# Designing a nanobody against Pcc1

The target is the transcription factor Pcc1 from Heimdallarchaeum.

Target sequence: MIDGIEFTSRISFEDENTCKIIADSLEIETKNLVNDRAVVTINVDKKDLFLLIKAKDSVSARAAMNSYLKLIDVSLKVLQKTTEE

Starting nanobody, numbered sequentially rather than by an antibody scheme: EVQLVESGGGLVQPGGSLRLSCAASGRGFSDYSMAWFRQAPGQEREFVAGISGTGILLLYADSVRGRFTNSRDNSKNTLYLQMNSLRAEDTAVYYCAAGLRLSLRDMDDRSEYSYWGQGTLVTVSS

A model of the two together, with the target as the first chain:
């Protein structure tokens, strides 16, 4: 029986500015994702983003991770698009 | 329009722990990025830790990373700094500061913060 899940993911970006831009974007989008089944914090260290997820069960843990990875991917694609133009 | 009052400072031995609190009054606490800065005698006020209005984004100075934890409780309008593994060089007056919706690029810049507390003294000495 799982009483809770806590894990940290480290996402390394090319540079500090990219990391900070992506982290700021995630906070804006997180307002619509956070609930009492999972709590998320984001710690930025240079070009590394540490995503800490505390969830009540494995379903909530997986859902939170998938949502954040998708948001990171979308945000990077948007960032790539604006820098090419 | 935001008033900040720090508490929890004191004398502690190296390796010890201390928890600082910052009580905020005024409206819209959750709209403010919050930070702890510290100032040792003869030094400039330096960034220690920052936290976004939602509490989701965290930034730490290298000198405290892994030892200090910044957190907030928006239901109580309170900011916290848990300080572990304290060292003599952590001795300083610690200030709570508030800035409206700061990005991470601005979070460690003391000039971006509009509201400041009076400070609480932390002394780490054997």
């Amino acid at each position: 029986m799982i009483d809770g899940i806590e894990f940290t993911s480290r996402i390394s970006f090319e540079d500090e500015n990219t990391c900070k831009i992506i982290a700021d974007s995630l906070e804006i989008e997180t307002k619509n994702l956070v609930n009492d089944r999972a709590v998320v914090t984001i710690n930025v260290d240079k070009k590394d983003l540490f995503l800490l997820i505390k969830a009540k069960d494995s379903v909530s843990a997986r859902a939170a991770m998938n949502s954040y990875l998708k948001l990171i991917d979308v945000s990077l694609k948007v960032l790539q698009k604006t820098t090419e133009e | 329009e935001v008033q900040l009052v720090e508490s929890g400072g004191g004398l502690v031995q190296p390796g010890g722990s201390l928890r600082l609190s910052c009580a905020a009054s005024g409206r819209g606490f959750s709209d403010y990025s919050m930070a702890w800065f510290r100032q040792a005698p003869g030094q400039e006020r330096e960034f220690v830790a920052g936290i976004s209005g939602t509490g989701i984004l965290l930034l730490y100075a290298d000198s405290v990373r892994g030892r200090f934890t910044n957190s907030r409780d928006n239901s109580k309008n309170t900011l916290y700094l848990q300080m572990n593994s304290l060292r003599a060089e952590d001795t300083a007056v610690y200030y709570c500061a508030a800035g409206l919706r700061l990005s991470l690029r601005d979070m460690d810049d003391r000039s971006e913060y509009s509201y400041w507390g009076q400070g609480t003294l932390v002394t780490v000495s054997s």

All structures here are computed, and the effects on binding are estimates that no experiment has tested.

## CDR2 along the target's strand

Step 1 changes Leu58 to Asn and Leu59 to Trp in the binder's CDR2. In the starting design, the initial reference, Leu58 forms backbone hydrogen bonds with target Ile42 and Val44 and rests against Asn43, while Leu59 touches Val44. If these replacements are made, the binder is predicted to bind far worse, so they are dropped.

The backbone bonds survive and Trp59 still reaches target Val44, but target Asn43 loses its contacts with binder residues 58, Tyr60 and Arg65. Binder Ser52 draws closer to target Glu27, and binder Arg101 approaches the like-charged target Lys31. Backbone pairing alone seems insufficient when the side chains around it are disturbed.

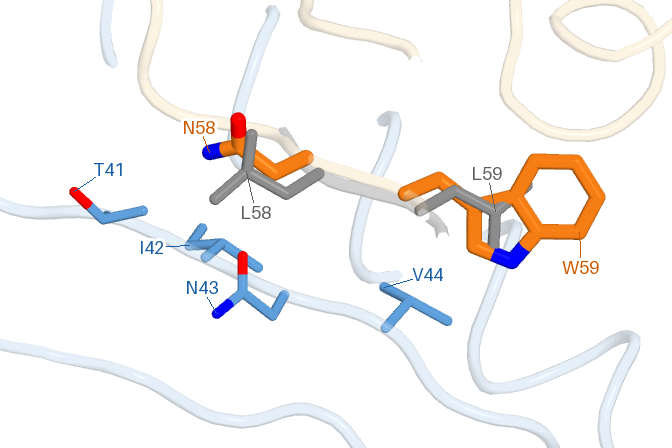
Leu58 to Asn and Leu59 to Trp beside target residues Thr41 to Val44, with old side chains gray, new ones orange and target residues blue. Throughout, dashed lines are the polar contacts of just the one model drawn; the description keeps to bonds found in a majority of the models.

Step 2 changes binder Leu57 to Met and Leu58 to Ala. Leu57 lies between a target helix (Ala23, Glu27) and the strand (Ile42) with which Leu58 pairs. The computed verdict is strongly detrimental, and the reference stays. No reliable bound arrangement emerges. Flexible Met and small Ala may offer less well-shaped packing than two leucines, but their effects cannot be separated.

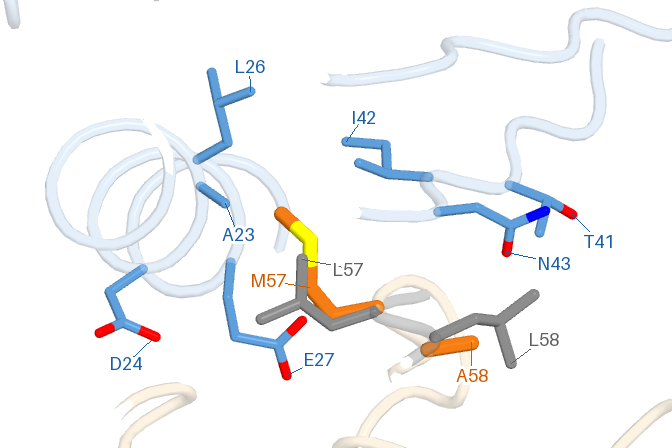
Leu57 to Met and Leu58 to Ala, with target Ala23, Glu27, Ile42 and Asn43.

Step 3 changes only binder Leu57 to Val, shortening the side chain that touches target Ala23, Glu27 and Ile42. It would seem that this leaves predicted affinity higher, and the variant becomes the reference.

Val57 touches only target Ile42, and binder Leu104 loses contact with target Val44. In exchange, the backbones of binder Gly53 and Thr54 hydrogen-bond to target Glu27, and binder Ser52 settles against it. The shorter side chain may let the loop close around the glutamate in this setting.

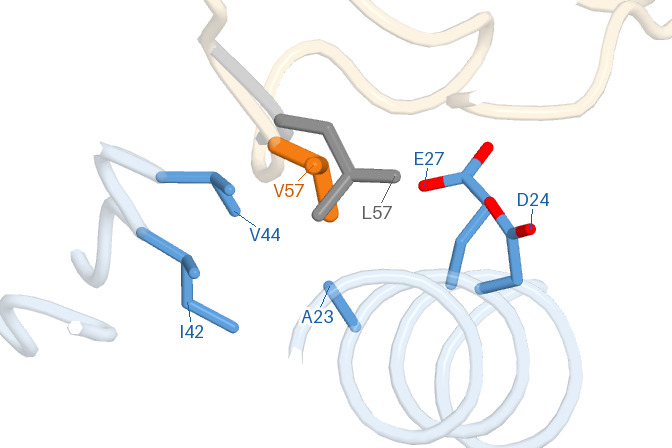
Leu57 to Val among target Ala23, Asp24, Glu27, Ile42 and Val44.

## Both loops at the helix and strand

Step 4 changes binder Ser52 to Tyr and Leu104 to Glu. Ser52 hydrogen-bonds to target Glu27. Leu104, in CDR3, lies against target Lys20, Ala23 and Asp24, and its backbone bonds to Asp24. The variant is expected to show much weaker binding than the reference and is discarded. The model cannot place it with confidence. Tyr may be too large for the space beside the glutamate, and Glu104 would bring a negative charge close to target Asp24.

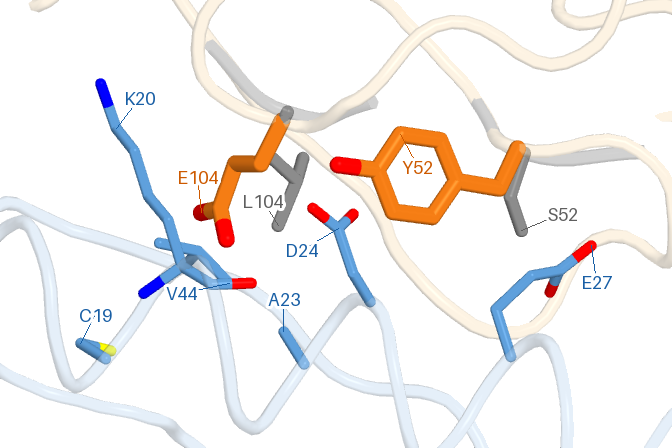
Leu104 to Glu and Ser52 to Tyr, laid onto the reference's pose, with target Lys20, Ala23, Asp24 and Glu27.

Step 5 changes binder Gly55 to Ser and Leu104 to Tyr. Gly55 only grazes target Thr41, while Leu104 sits on the helix at target Lys20, Ala23 and Asp24. With both replacements, the binder is predicted to bind far worse, and neither is kept. There is no dependable complex to inspect. The ring may not fit the leucine's site, or the CDR2 turn may need backbone angles that glycine adopts more easily.

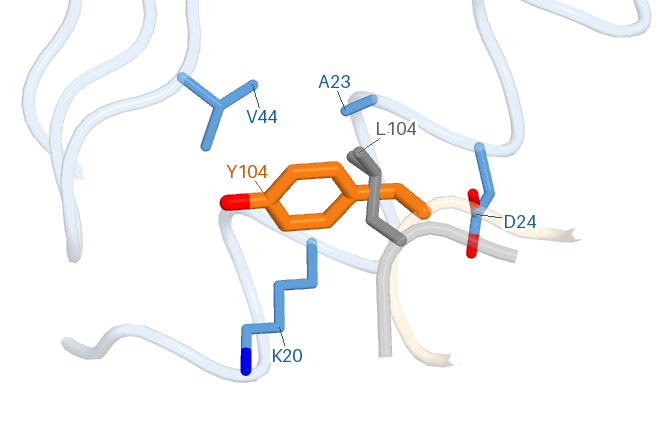
Leu104 to Tyr beside target Lys20, Ala23, Asp24 and Val44.

Step 6 changes binder Leu59, which leans on target Val44, to Ile. The modeled effect is inconsequential, so Leu59 stays. Ile59 only brushes target Lys20 and Val44. Since looser contact costs little, this position probably contributes modestly and tolerates a hydrophobic residue of similar size.

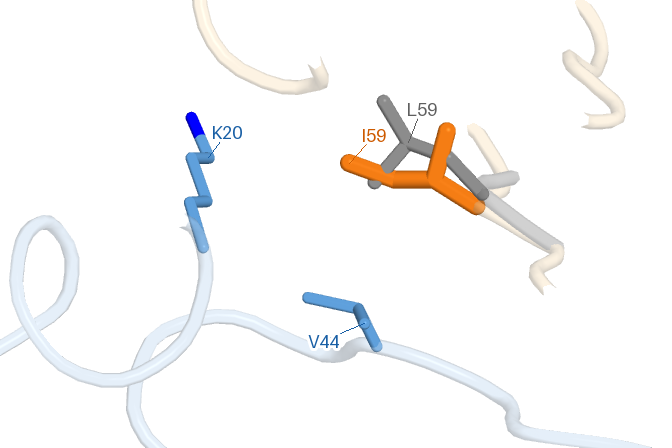
Leu59 to Ile near target Lys20 and Val44.

Step 7 changes binder Ser103 to Lys and Leu104 to Arg. Ser103 is only just within reach of target Asp24, and Leu104 covers target Lys20, Ala23 and Asp24. These replacements appear to leave predicted affinity much lower, and the reference holds. No convincing binding mode is found. Positive charges might seem suited to the aspartate, but the target's lysine is also near, and Arg probably substitutes poorly for a compact nonpolar side chain.

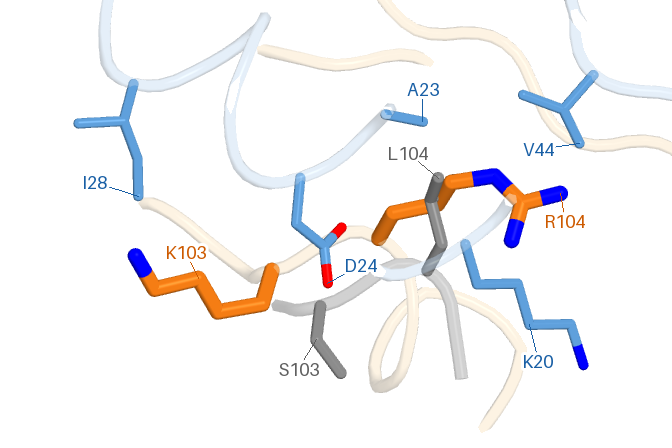
Leu104 to Arg and Ser103 to Lys, with target Lys20, Ala23, Asp24 and Val44.

Step 8 changes binder Thr54 to Pro and Gly55 to Pro. Thr54 bonds to target Glu27 through both backbone and side chain and also touches target Lys31, while Gly55 skims target Thr41. This variant will presumably bind far more weakly than the reference, and it is set aside. Its position on the target is uncertain. Proline has neither a backbone NH nor a hydroxyl to offer the glutamate, and consecutive prolines would probably reshape the turn.

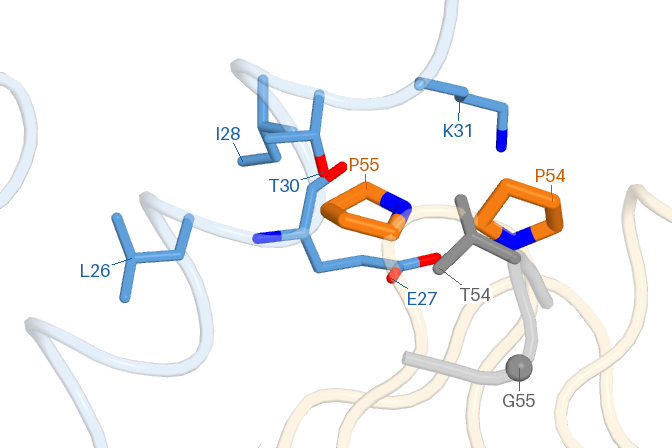
Thr54 to Pro and Gly55 to Pro, laid onto the reference's pose, with target Glu27, Thr30 and Lys31.

## CDR3 on the helix

Step 9 changes binder Arg105 to Phe and Glu112 to Lys. Arg105 hydrogen-bonds to target Asn17, whereas Glu112 makes no lasting contact with the target. If both are made, the binder is predicted to bind better, and this variant becomes the reference.

Phe105 lies across target Asn17, Lys20 and Ile21, and Lys112 still has no steady partner. The ring plausibly covers the isoleucine and the nonpolar stem of the lysine, while removing a positive charge from near that lysine. This makes Phe105 the likelier contributor, though neither replacement is tried alone.

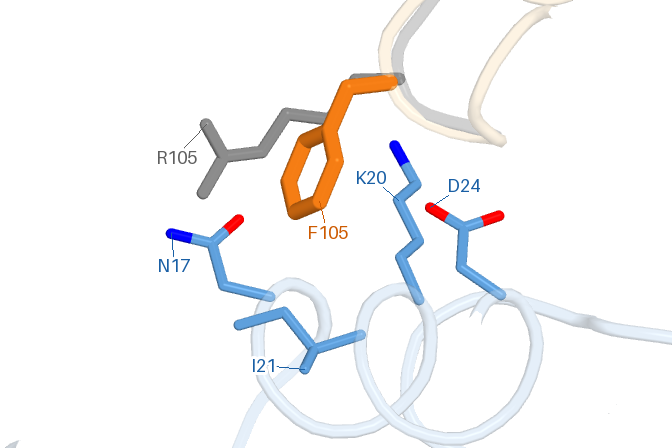
Arg105 to Phe beside target Asn17, Lys20, Ile21 and Asp24.

Step 10 changes binder Leu104 to Gly, removing the side chain that meets target Lys20, Ala23 and Asp24. The prediction rates this strongly detrimental, and Leu104 is retained.

Gly104 keeps the backbone bond to target Asp24 but loses the packing, and binder Val57 shifts from target Ile42 to Ala23. This single replacement shows that the leucine matters in the model, probably by filling space against the helix and steadying the loop. That also fits the poor predictions for the pairs containing Glu, Tyr or Arg here.

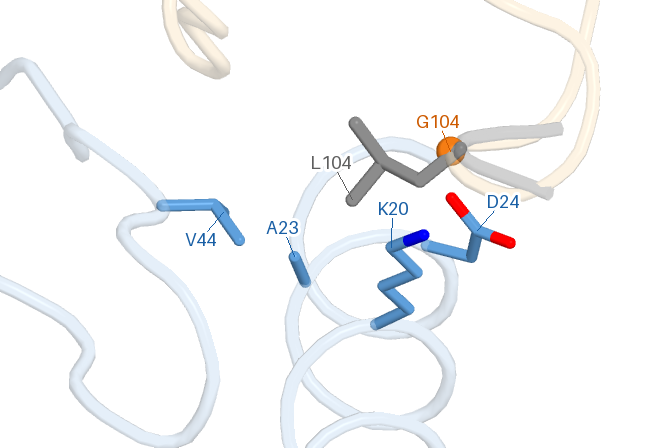
Leu104 to Gly, with target Lys20, Ala23, Asp24 and Val44.

## Between helix and strand

Step 11 changes binder Ile56 to Ser and Leu58 to Tyr. Ile56 nestles against target Ile42 and pairs with its backbone, and Leu58 continues the pairing with target Ile42 and Val44. Predicted affinity comes out much lower, so the reference is unchanged.

The pairing persists, Ser56 bonds to target Thr30, and Tyr58 touches target Thr41. However, the packing from position 56 disappears, as do the backbone bonds from binder Gly53 and Thr54 to target Glu27. The new contacts apparently cannot make up for those losses.

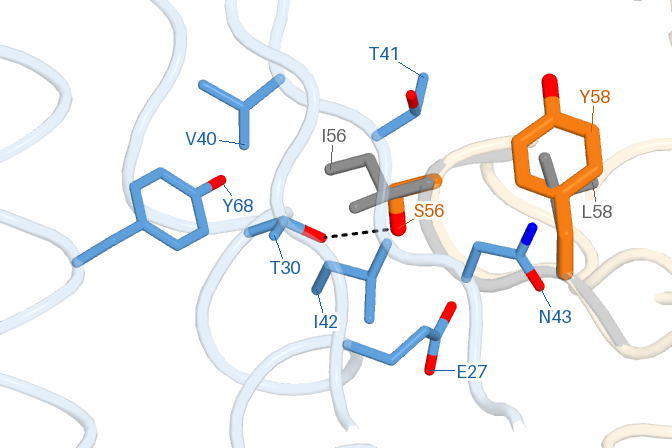
Ile56 to Ser and Leu58 to Tyr, with target Glu27, Thr30, Thr41 and Ile42.

Step 12 changes binder Ser52 to Tyr and Val57 to Phe. Ser52 bonds to target Glu27, and Val57 touches target Ile42. Far weaker binding than the reference is expected, and the pair is dropped. The model settles on no trustworthy complex. Two aromatic rings may overcrowd the space where CDR2 meets the helix.

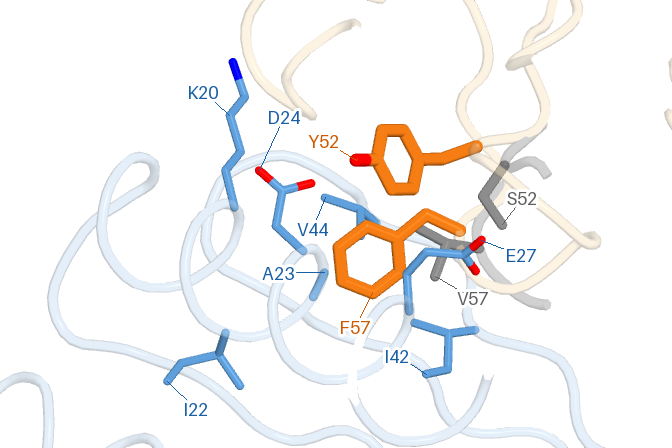
Val57 to Phe and Ser52 to Tyr, laid onto the reference's pose, with target Ala23, Glu27 and Ile42.

Step 13 changes binder Ser52 to Asn and Val57 to Ile, again at the contacts with target Glu27 and Ile42 respectively. With these replacements the binder is predicted to bind worse, and they are not carried forward.

Ile57 touches both target residues, but Asn52 hardly reaches the glutamate, and binder Gly53 and Thr54 lose their hydrogen bonds to it. Even modest enlargement at these positions seems able to unsettle the polar network, though either replacement could be responsible.

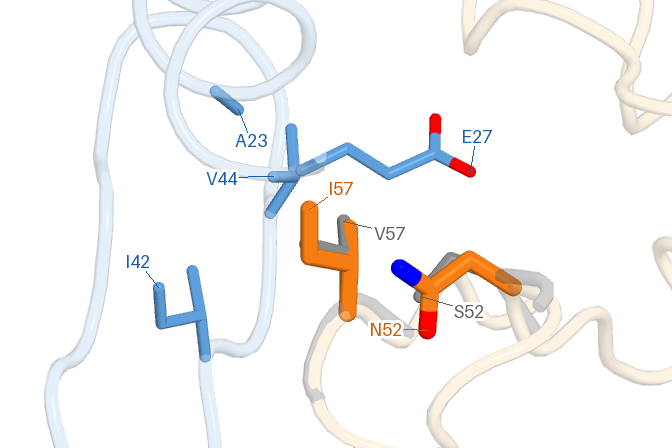
Val57 to Ile and Ser52 to Asn, with target Ala23, Glu27, Ile42 and Val44.

Step 14 changes binder Ile56 to Leu and Val57 to Leu. Both old side chains rest on target Ile42, and Ile56 also pairs with its backbone. The computed verdict is beneficial, making this variant the reference.

Leu56 keeps the backbone bond and reaches target Leu26, Val40, Thr41, Ile42 and Tyr68. Leu57 regains target Ala23 and Glu27, and binder Ser52 and Thr54 remain bonded to that glutamate. Leucine branches farther from the backbone than isoleucine, which may let residue 56 reach deeper into this largely nonpolar pocket. Since Val outperforms Leu at 57 in step 3, the preference there may depend on the neighboring residues.

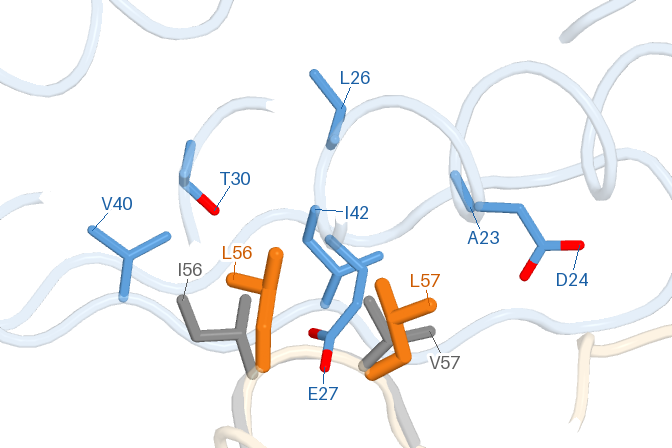
Ile56 to Leu and Val57 to Leu, with target Ala23, Leu26, Glu27, Val40 and Ile42.

Step 15 changes binder Leu56 to Ile and Leu57 to Asp. Leu56 occupies the pocket around target Leu26, Ile42 and Tyr68, and Leu57 spans target Ala23, Glu27 and Ile42. It would seem that this leaves predicted affinity far lower, so both leucines stay. No credible bound structure results. Earlier references accommodate Ile56, so suspicion falls on Asp57, which would put a negative charge on a nonpolar patch beside the target's glutamate.

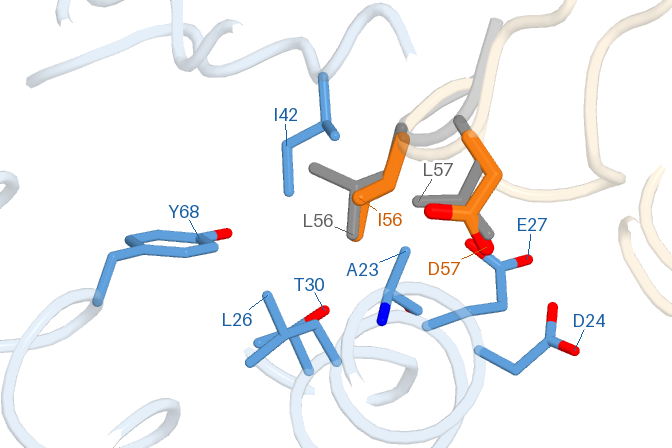
Leu56 to Ile and Leu57 to Asp, laid onto the reference's pose, with target Ala23, Leu26, Glu27, Ile42 and Tyr68.

Step 16 changes binder Ser52 to His and Ser103 to His. Ser52 bonds to target Glu27, while Ser103 makes only glancing contact with target Asp24. The variant will presumably bind much more weakly than the reference and is not kept. Its placement is too uncertain to read contacts from. Crowding at position 52 would fit the results with Tyr and Asn, but His103 may also contribute.

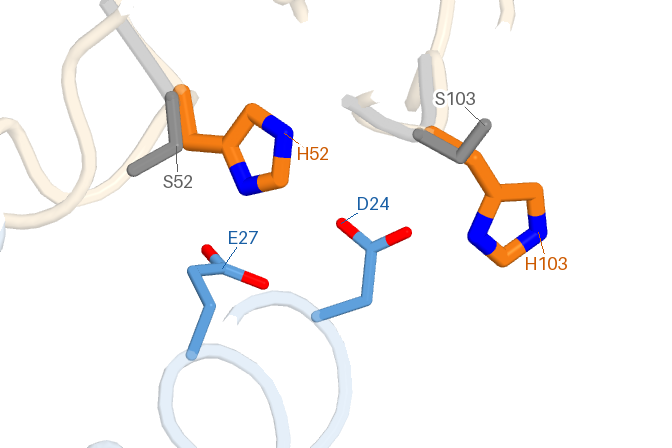
Ser52 to His and Ser103 to His beside target Asp24 and Glu27.

## The interface as a whole

The best design is the reference from step 14, which has a confidently modeled interface and is predicted to bind far better than the start. It carries Ile56 to Leu, Arg105 to Phe and Glu112 to Lys, with position 57 back at its original Leu.

Final sequence: EVQLVESGGGLVQPGGSLRLSCAASGRGFSDYSMAWFRQAPGQEREFVAGISGTGLLLLYADSVRGRFTNSRDNSKNTLYLQMNSLRAEDTAVYYCAAGLRLSLFDMDDRSKYSYWGQGTLVTVSS

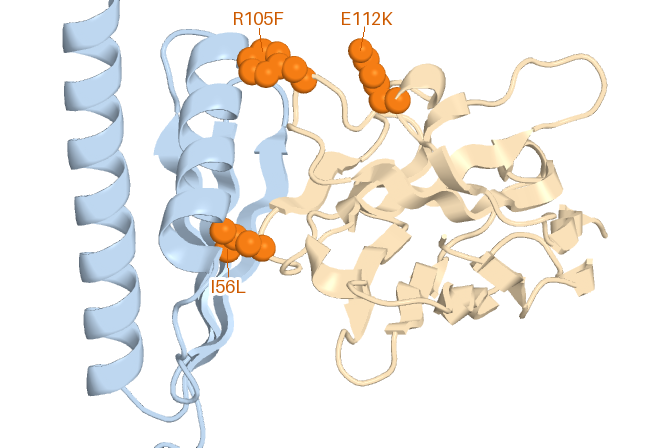
The final complex, with the target pale blue, the binder pale orange and side chains that differ from the start shown as orange spheres.

The predictions favor a binder whose CDR2 backbone, at residues 56 and 58, pairs with target Ile42 and Val44, supported by aliphatic side chains. Leu56 fills the pocket around target Leu26, Val40 and Tyr68, position 57 takes Leu or Val depending on context, and position 59 accepts Leu or Ile. Small hydroxyl-bearing residues at binder positions 52 and 54 suit target Glu27. In CDR3, the favored combination is Leu104 against target Lys20, Ala23 and Asp24, with Phe105 over target Asn17, Lys20 and Ile21.

The binder's framework adds contacts that no step edits directly. Tyr60 and Arg65 meet target Asn43, while Arg65 and Asp62 form salt bridges with target Asp45 and Lys46 respectively. In CDR1, binder Asp31 pairs with target Lys31.

The predictions disfavor removing the side chain of binder Leu104. On the less direct evidence of paired replacements, they also argue against larger residues at 52, prolines at 54 and 55, a small polar residue at 56, and charged or aromatic residues at 57 or 104.